The target was beta-hydroxyacyl-ACP dehydratase from Thermodesulfobacteriota.

Target sequence: MLQMNMDETWHNISHESDTSRDEALAKACAETGSPWFSGHFPNDPILPGIAILSMVTGVIKHHESENGNKVRISAIKRVRFRLPVKPDDMLTISVYLPPQGDGRSYHFKVTLHDQTACTGIVSFELLP

Starting minibinder: MESDLELGRELARIEPRQYELIRRAIRRILGPRVRITDRLIGRYHRALWRGREGIRITIDLFPDPNPEPAMPNSLAVRVRVRPLPPRR

The predicted pose of the binder on its target:
Amino acid sequence: MLQMNMDETWHNISHESDTSRDEALAKACAETGSPWFSGHFPNDPILPGIAILSMVTGVIKHHESENGNKVRISAIKRVRFRLPVKPDDMLTISVYLPPQGDGRSYHFKVTLHDQTACTGIVSFELLP
Amino acid sequence: MESDLELGRELARIEPRQYELIRRAIRRILGPRVRITDRLIGRYHRALWRGREGIRITIDLFPDPNPEPAMPNSLAVRVRVRPLPPRR
Repeated sequence: MLQMNMDETWHNISHESDTSRDEALAKACAETGSPWFSGHFPNDPILPGIAILSMVTGVIKHHESENGNKVRISAIKRVRFRLPVKPDDMLTISVYLPPQGDGRSYHFKVTLHDQTACTGIVSFELLP
Repeated sequence: MESDLELGRELARIEPRQYELIRRAIRRILGPRVRITDRLIGRYHRALWRGREGIRITIDLFPDPNPEPAMPNSLAVRVRVRPLPPRR
């Protein structure tokens, strides 16, 4: 049987409404039992960095879709992981387009308990 | 130390569920055109699946220089890892 039929919830994202066109805010959580923690690590579950990036890109894609756009990620740059994230930790994800940038590169900040857990830049392309 | 290719091959053999989860995560983030190889899985596992603080990562997508015939428009991925500079 192919594993593609798994309907597991990897993480939950709650998008804030009424953000600006150039800014978005969301809450995200990977619960105990999420596939993100499978084998990572025995007796010390830590959210892998790729899961944090999946959450961030999900926020960006959702925000762009609310602006009427389909997007593809073209680069993820300067990603800094500063704090370990555990199951059930509630993350706050903030993304924004700098006012003097190319309009195609979101800066993001992920916080845990009011401390920076991860930062970086996600560049995207508009799809037709 | 294992190369990214050796790590990816080892994961496919010994930890196939973890290999598949990383592959699906890459696909979810980077989209359907990205060519996912054992080397890329190993690189992601080393850099992003293990999730260590104190590192800086850059991921770039570019046209695949050697695409498979079934995917002539595939994208290749470069992952670069640097330590973070000391805090001031």

All structures and outcomes here were computed rather than measured, and real binding may differ.

The first candidate, W49L, replaced a binder loop tryptophan that lay against target Trp36, His40, Pro48 and Ile50. The variant's predicted affinity sank below the starting baseline. Leu49 reached only target Phe41, and neighboring binder Leu48 lost a backbone hydrogen bond, suggesting that the broad ring helped seat the loop.

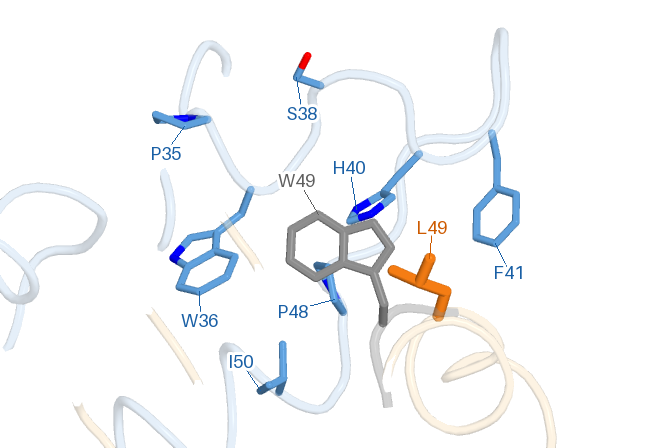
W49L, with the old side chain gray, the new one orange, and target residues including Trp36, Phe41 and Pro48 blue. The close-ups each come from a single predicted structure, whose polar contacts are dashed; the text follows the consensus of the predictions, so the two can differ.

A25D+R87Y changed the binder's Ala25, facing target Trp36 and Ile50 from helix 2, and its loop Arg87, near target Arg82. The pair deserved a look because it severely impaired predicted binding. No reliable pose emerged. Burying a charge against nonpolar residues was a plausible cause, though neither edit was tested alone.

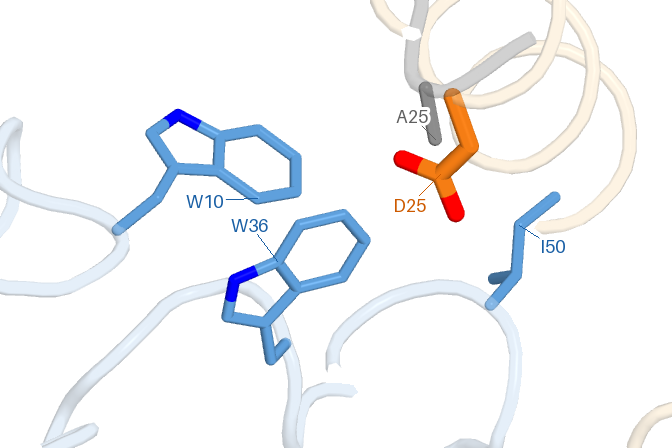
A25D beside target Trp10, Trp36 and Ile50.

I57W+I59F enlarged two residues of binder strand 1 that formed backbone hydrogen bonds with target Arg78, Val79 and Ile76. Taken together, the edits appeared to disfavor modelled binding. Both rings found nonpolar contacts, but those bonds disappeared, perhaps because the bulk pried the strands apart.

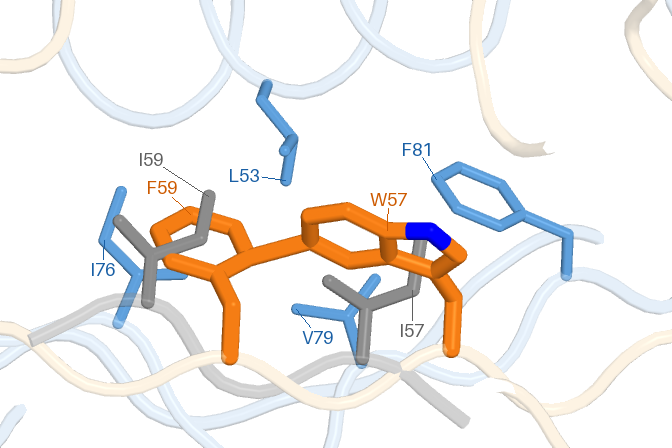
I57W+I59F among target Leu53, Ile76, Val79 and Phe81.

R56E reversed a strand 1 charge that sat against target Arg78 and near Arg80. With this edit, predicted binding went up sharply. Glu56 formed salt bridges with both arginines, presumably turning repulsion into attraction. This candidate became the baseline.

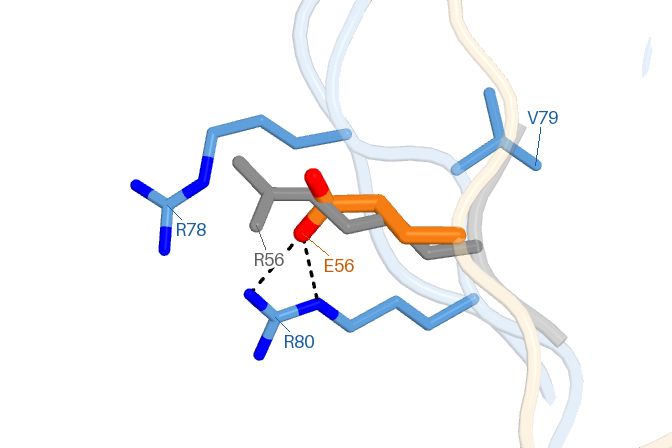
R56E with target Arg78, Val79 and Arg80.

G51P+I55F altered a loop glycine that grazed target Gly49 and Phe81, and a strand 1 isoleucine that skimmed target Val79 and Arg80. My read of the prediction was a gain in affinity, and both edits were carried forward. Pro51 nestled against target Ile46, Pro48 and Phe81, while binder Phe55 stayed peripheral. Proline may have added packing and stiffened the loop, but its contribution was not isolated.

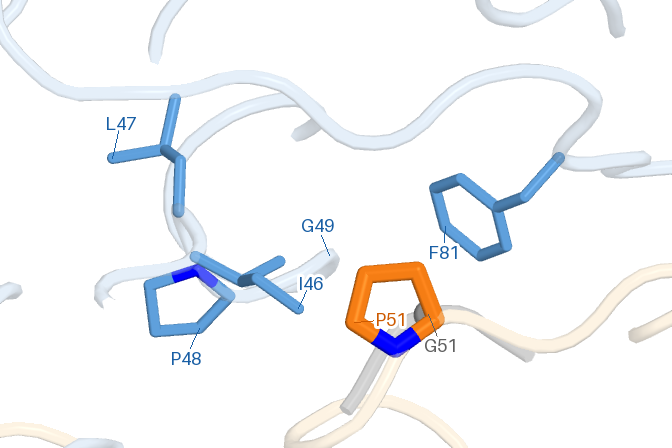
G51P near target Ile46, Pro48 and Phe81.

L30V+I59Y changed the binder's Leu30, touching target Ile73 from helix 2, and its Ile59, paired with target Ile76. Computed affinity fell far below the baseline. Val30 lost its packing, and Tyr59 gave up the strand pairing while hydrogen-bonding to the target's Ile73 backbone. Again, a ring at position 59 seemed to fit poorly.

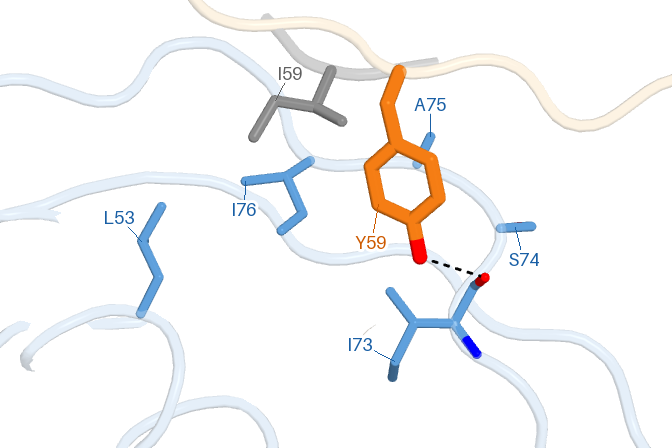
I59Y beside target Ile73, Ser74 and Ile76.

I29L+P51G swapped a helix 2 isoleucine touching target Leu53 and Ser54, and removed the proline resting on target Ile46, Pro48 and Phe81. The pair merited attention because it weakened predicted binding. Leu29 found nonpolar partners, including target Ile50 and Ile76, whereas binder Gly51 made little contact. Lost loop packing was a likely contributor.

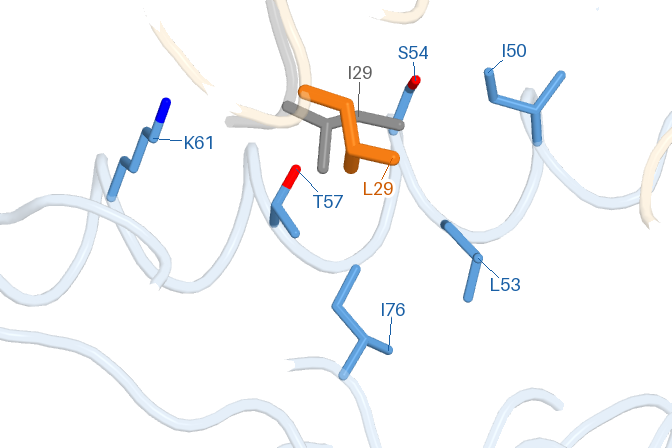
I29L among target Ile50, Leu53, Ser54 and Thr57.

L21V+R52W edited the binder's Leu21, lying on target Trp10, Pro35 and Trp36 from helix 2, and its loop Arg52, which brushed target Phe81. Together they appeared to disfavor binding in the model. Trp52 remained marginal, and Val21 lost target Pro35, possibly for lack of reach.

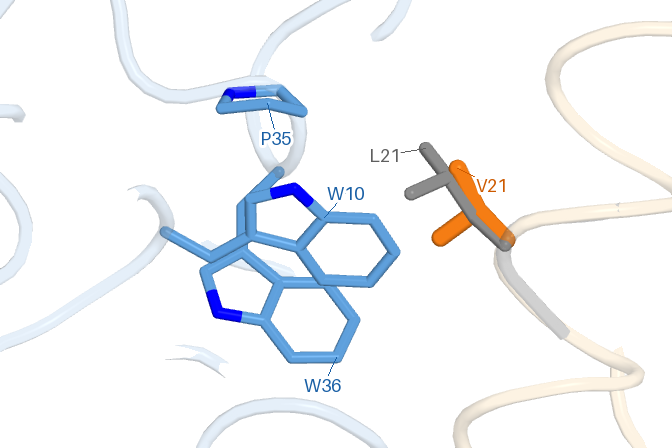
L21V with target Trp10, Pro35 and Trp36.

L21Y+T58L enlarged that same leucine and replaced a strand 1 threonine touching target Lys77. With these edits, expected binding went down. Tyr21 traded target Trp36 for Ser38, while binder Leu58 kept its partner. Binder Glu56 also lost its salt bridge to target Arg78, so some of the cost may have been indirect.

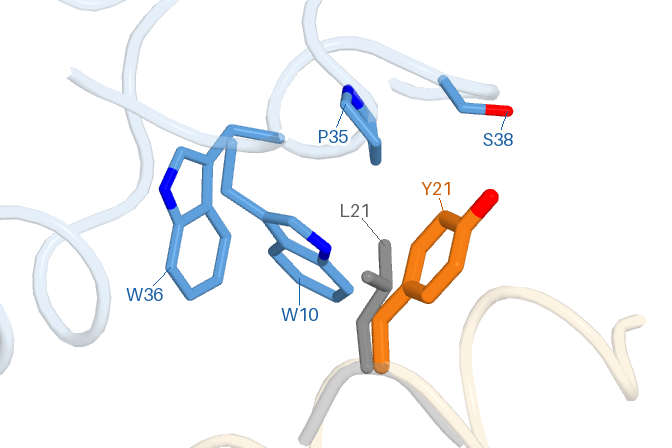
L21Y near target Trp10, Pro35, Trp36 and Ser38.

R28F+E56Y replaced a helix 2 arginine contacting target Trp10, Ser54 and Lys61, and the glutamate bridging target Arg78 and Arg80. I read the prediction as no real difference in affinity, and the baseline stayed. Phe28 lay along target Ser54, Thr57 and Gly58. Binder Tyr56 touched both arginines and hydrogen-bonded to Arg78. These contacts may have offset the lost salt bridges.

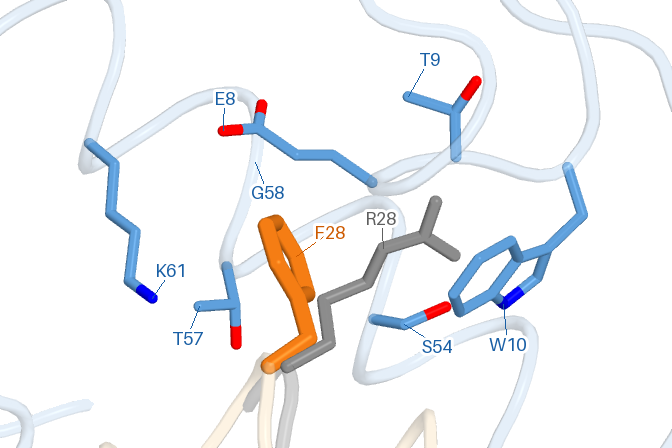
R28F among target Trp10, Ser54, Thr57 and Lys61.

R28F+R33L combined the same helix edit with replacement of a loop arginine near target Arg72. Predicted affinity dropped far below the baseline. The binder could not be placed with confidence, so contacts offered no explanation. Since R28F had been tolerated alongside E56Y, suspicion fell on R33L or the combination.

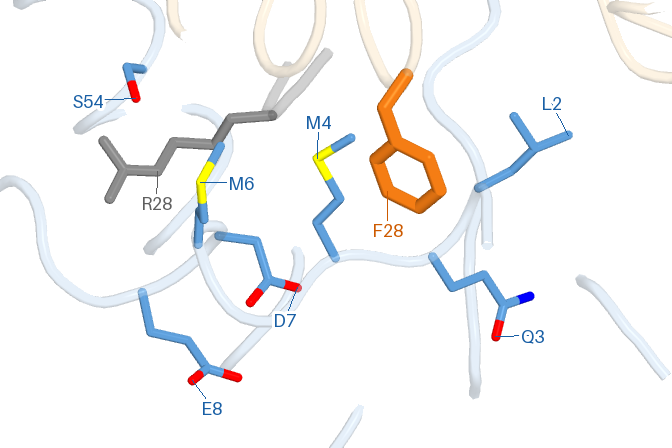
R28F, overlaid on the baseline pose, with target Met4, Met6, Glu8 and Ser54.

R28I+L48F changed binder Arg28 again, along with Leu48 in helix 3, which touched target Leu53 and Phe81 and made backbone hydrogen bonds to Gly49 and Ile50. This was worth noting because it impaired modelled binding. Ile28 kept only its backbone bond to target Lys61. Binder Phe48 lost the bond to Ile50, perhaps because its ring crowded the site.

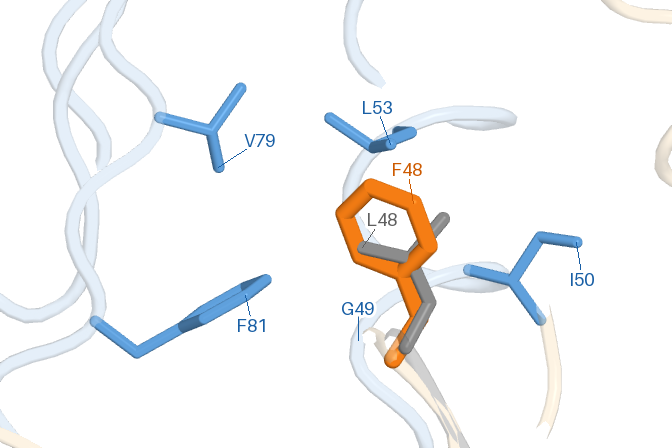
L48F beside target Gly49, Ile50, Leu53 and Phe81.

Y44M+F55I replaced a helix 3 tyrosine touching target Ile50 and restored binder Ile55, where phenylalanine had only skimmed target Val79 and Arg80. As a pair, they appeared to favor predicted binding, and both entered the baseline. Each position kept its partners, while helix 2 gained contacts with target Met4, Ile50 and Thr57. Flexible methionine may have let the binder settle, though either edit could have contributed.

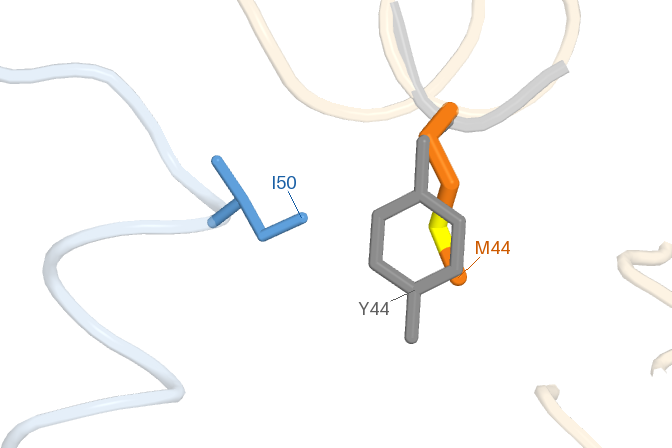
Y44M next to target Ile50.

R50Y+V79I changed a loop arginine grazing target Asp44 and Ile46, and a strand 2 valine with no lasting target contact. With both made, predicted binding stayed put, as did the baseline. Tyr50 reached target Phe41 and binder Ile79 remained uninvolved. Contacts lost along helix 2 may have cancelled any benefit.

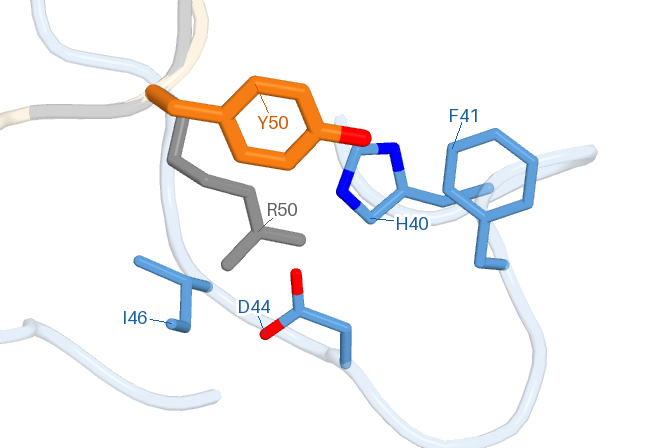
R50Y near target Phe41, Asp44 and Ile46.

L21I+R52E revisited the binder's Leu21, now against target Met4, Pro35 and Trp36, and its Arg52, at the edge of target Phe81. My read was essentially unchanged computed affinity, and neither edit was kept. Ile21 touched target Trp10 and Trp36, apparently an adequate exchange, while binder Glu52 stayed peripheral.

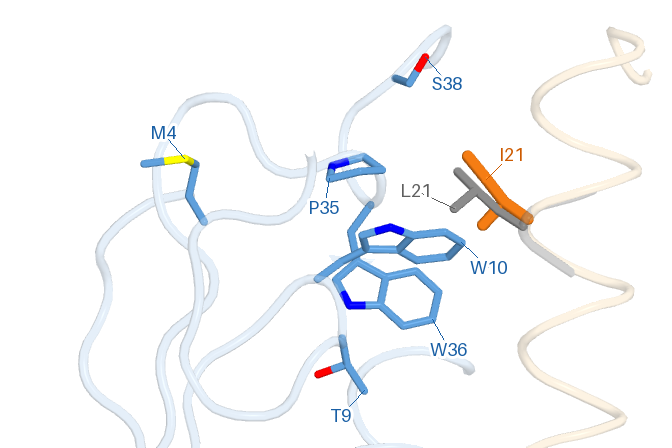
L21I among target Met4, Trp10, Pro35 and Trp36.

R24Y+I29D altered a helix 2 arginine contacting target Met4 and Met6, and the isoleucine against target Leu53, Ser54 and Thr57. Predicted affinity stayed level with the baseline, which was retained. Tyr24 rested on target Met6 and Trp10. Binder Asp29 hydrogen-bonded to target Ser54 and Thr57, whose hydroxyls probably made its charge tolerable.

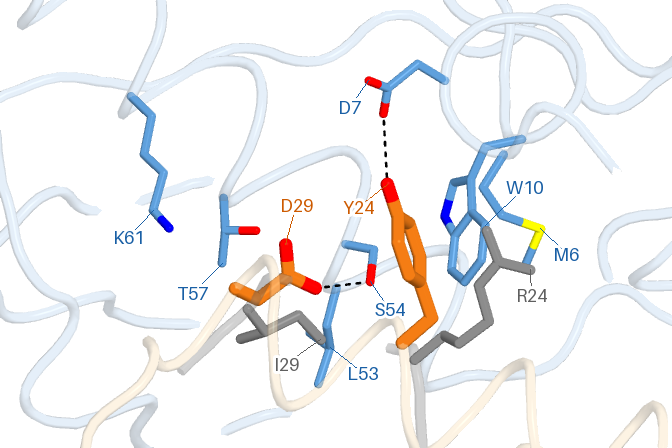
R24Y+I29D with target Met6, Trp10, Ser54 and Thr57.

D60Y replaced a strand 1 aspartate that brushed target Ser74, Ala75 and Lys77. It was instructive because it did not move predicted binding, and it was not kept. Tyr60 leaned on target Ala75, seemingly too small a contact to matter.

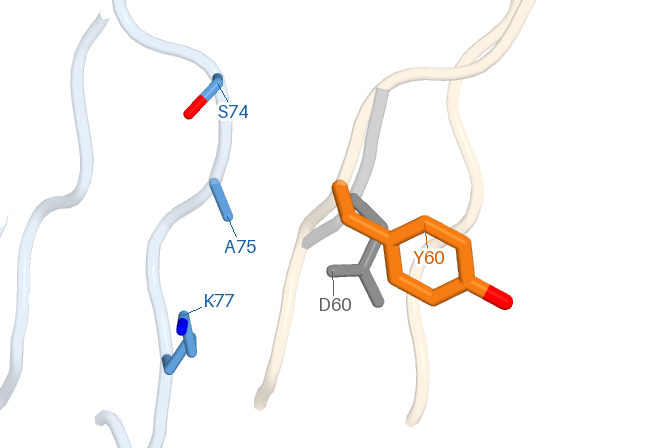
D60Y beside target Ser74, Ala75 and Lys77.

The best design carried Y44M+G51P+R56E, had a confidently modelled interface, and was predicted to bind far better than the start.

Final sequence: MESDLELGRELARIEPRQYELIRRAIRRILGPRVRITDRLIGRMHRALWRPREGIEITIDLFPDPNPEPAMPNSLAVRVRVRPLPPRR

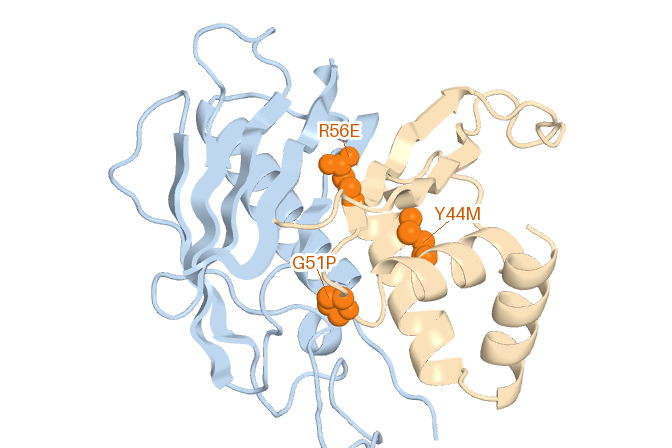
The final complex, with the target pale blue, the binder pale orange, and Y44M+G51P+R56E as orange spheres.

The predictions favored a binder whose residues 57, 59 and 61 paired backbone to backbone with the target stretch from Ser74 to Val79, with isoleucine at 57 and 59. The clearest single gain came from glutamate at binder 56, facing target Arg78 and Arg80. Around target Trp36, Pro48, Ile50 and Phe81, they favored tryptophan at binder 49 and, on evidence from paired edits, leucine or isoleucine at 21, alanine at 25, methionine at 44, leucine at 48 and proline at 51.

They disfavored shrinking binder Trp49 to leucine. Less certainly, because the edits came in pairs, they argued against aromatic rings at binder 21, 48, 57 and 59, valine at 21 or 30, aspartate at 25, and losing Arg28 and Arg33 together.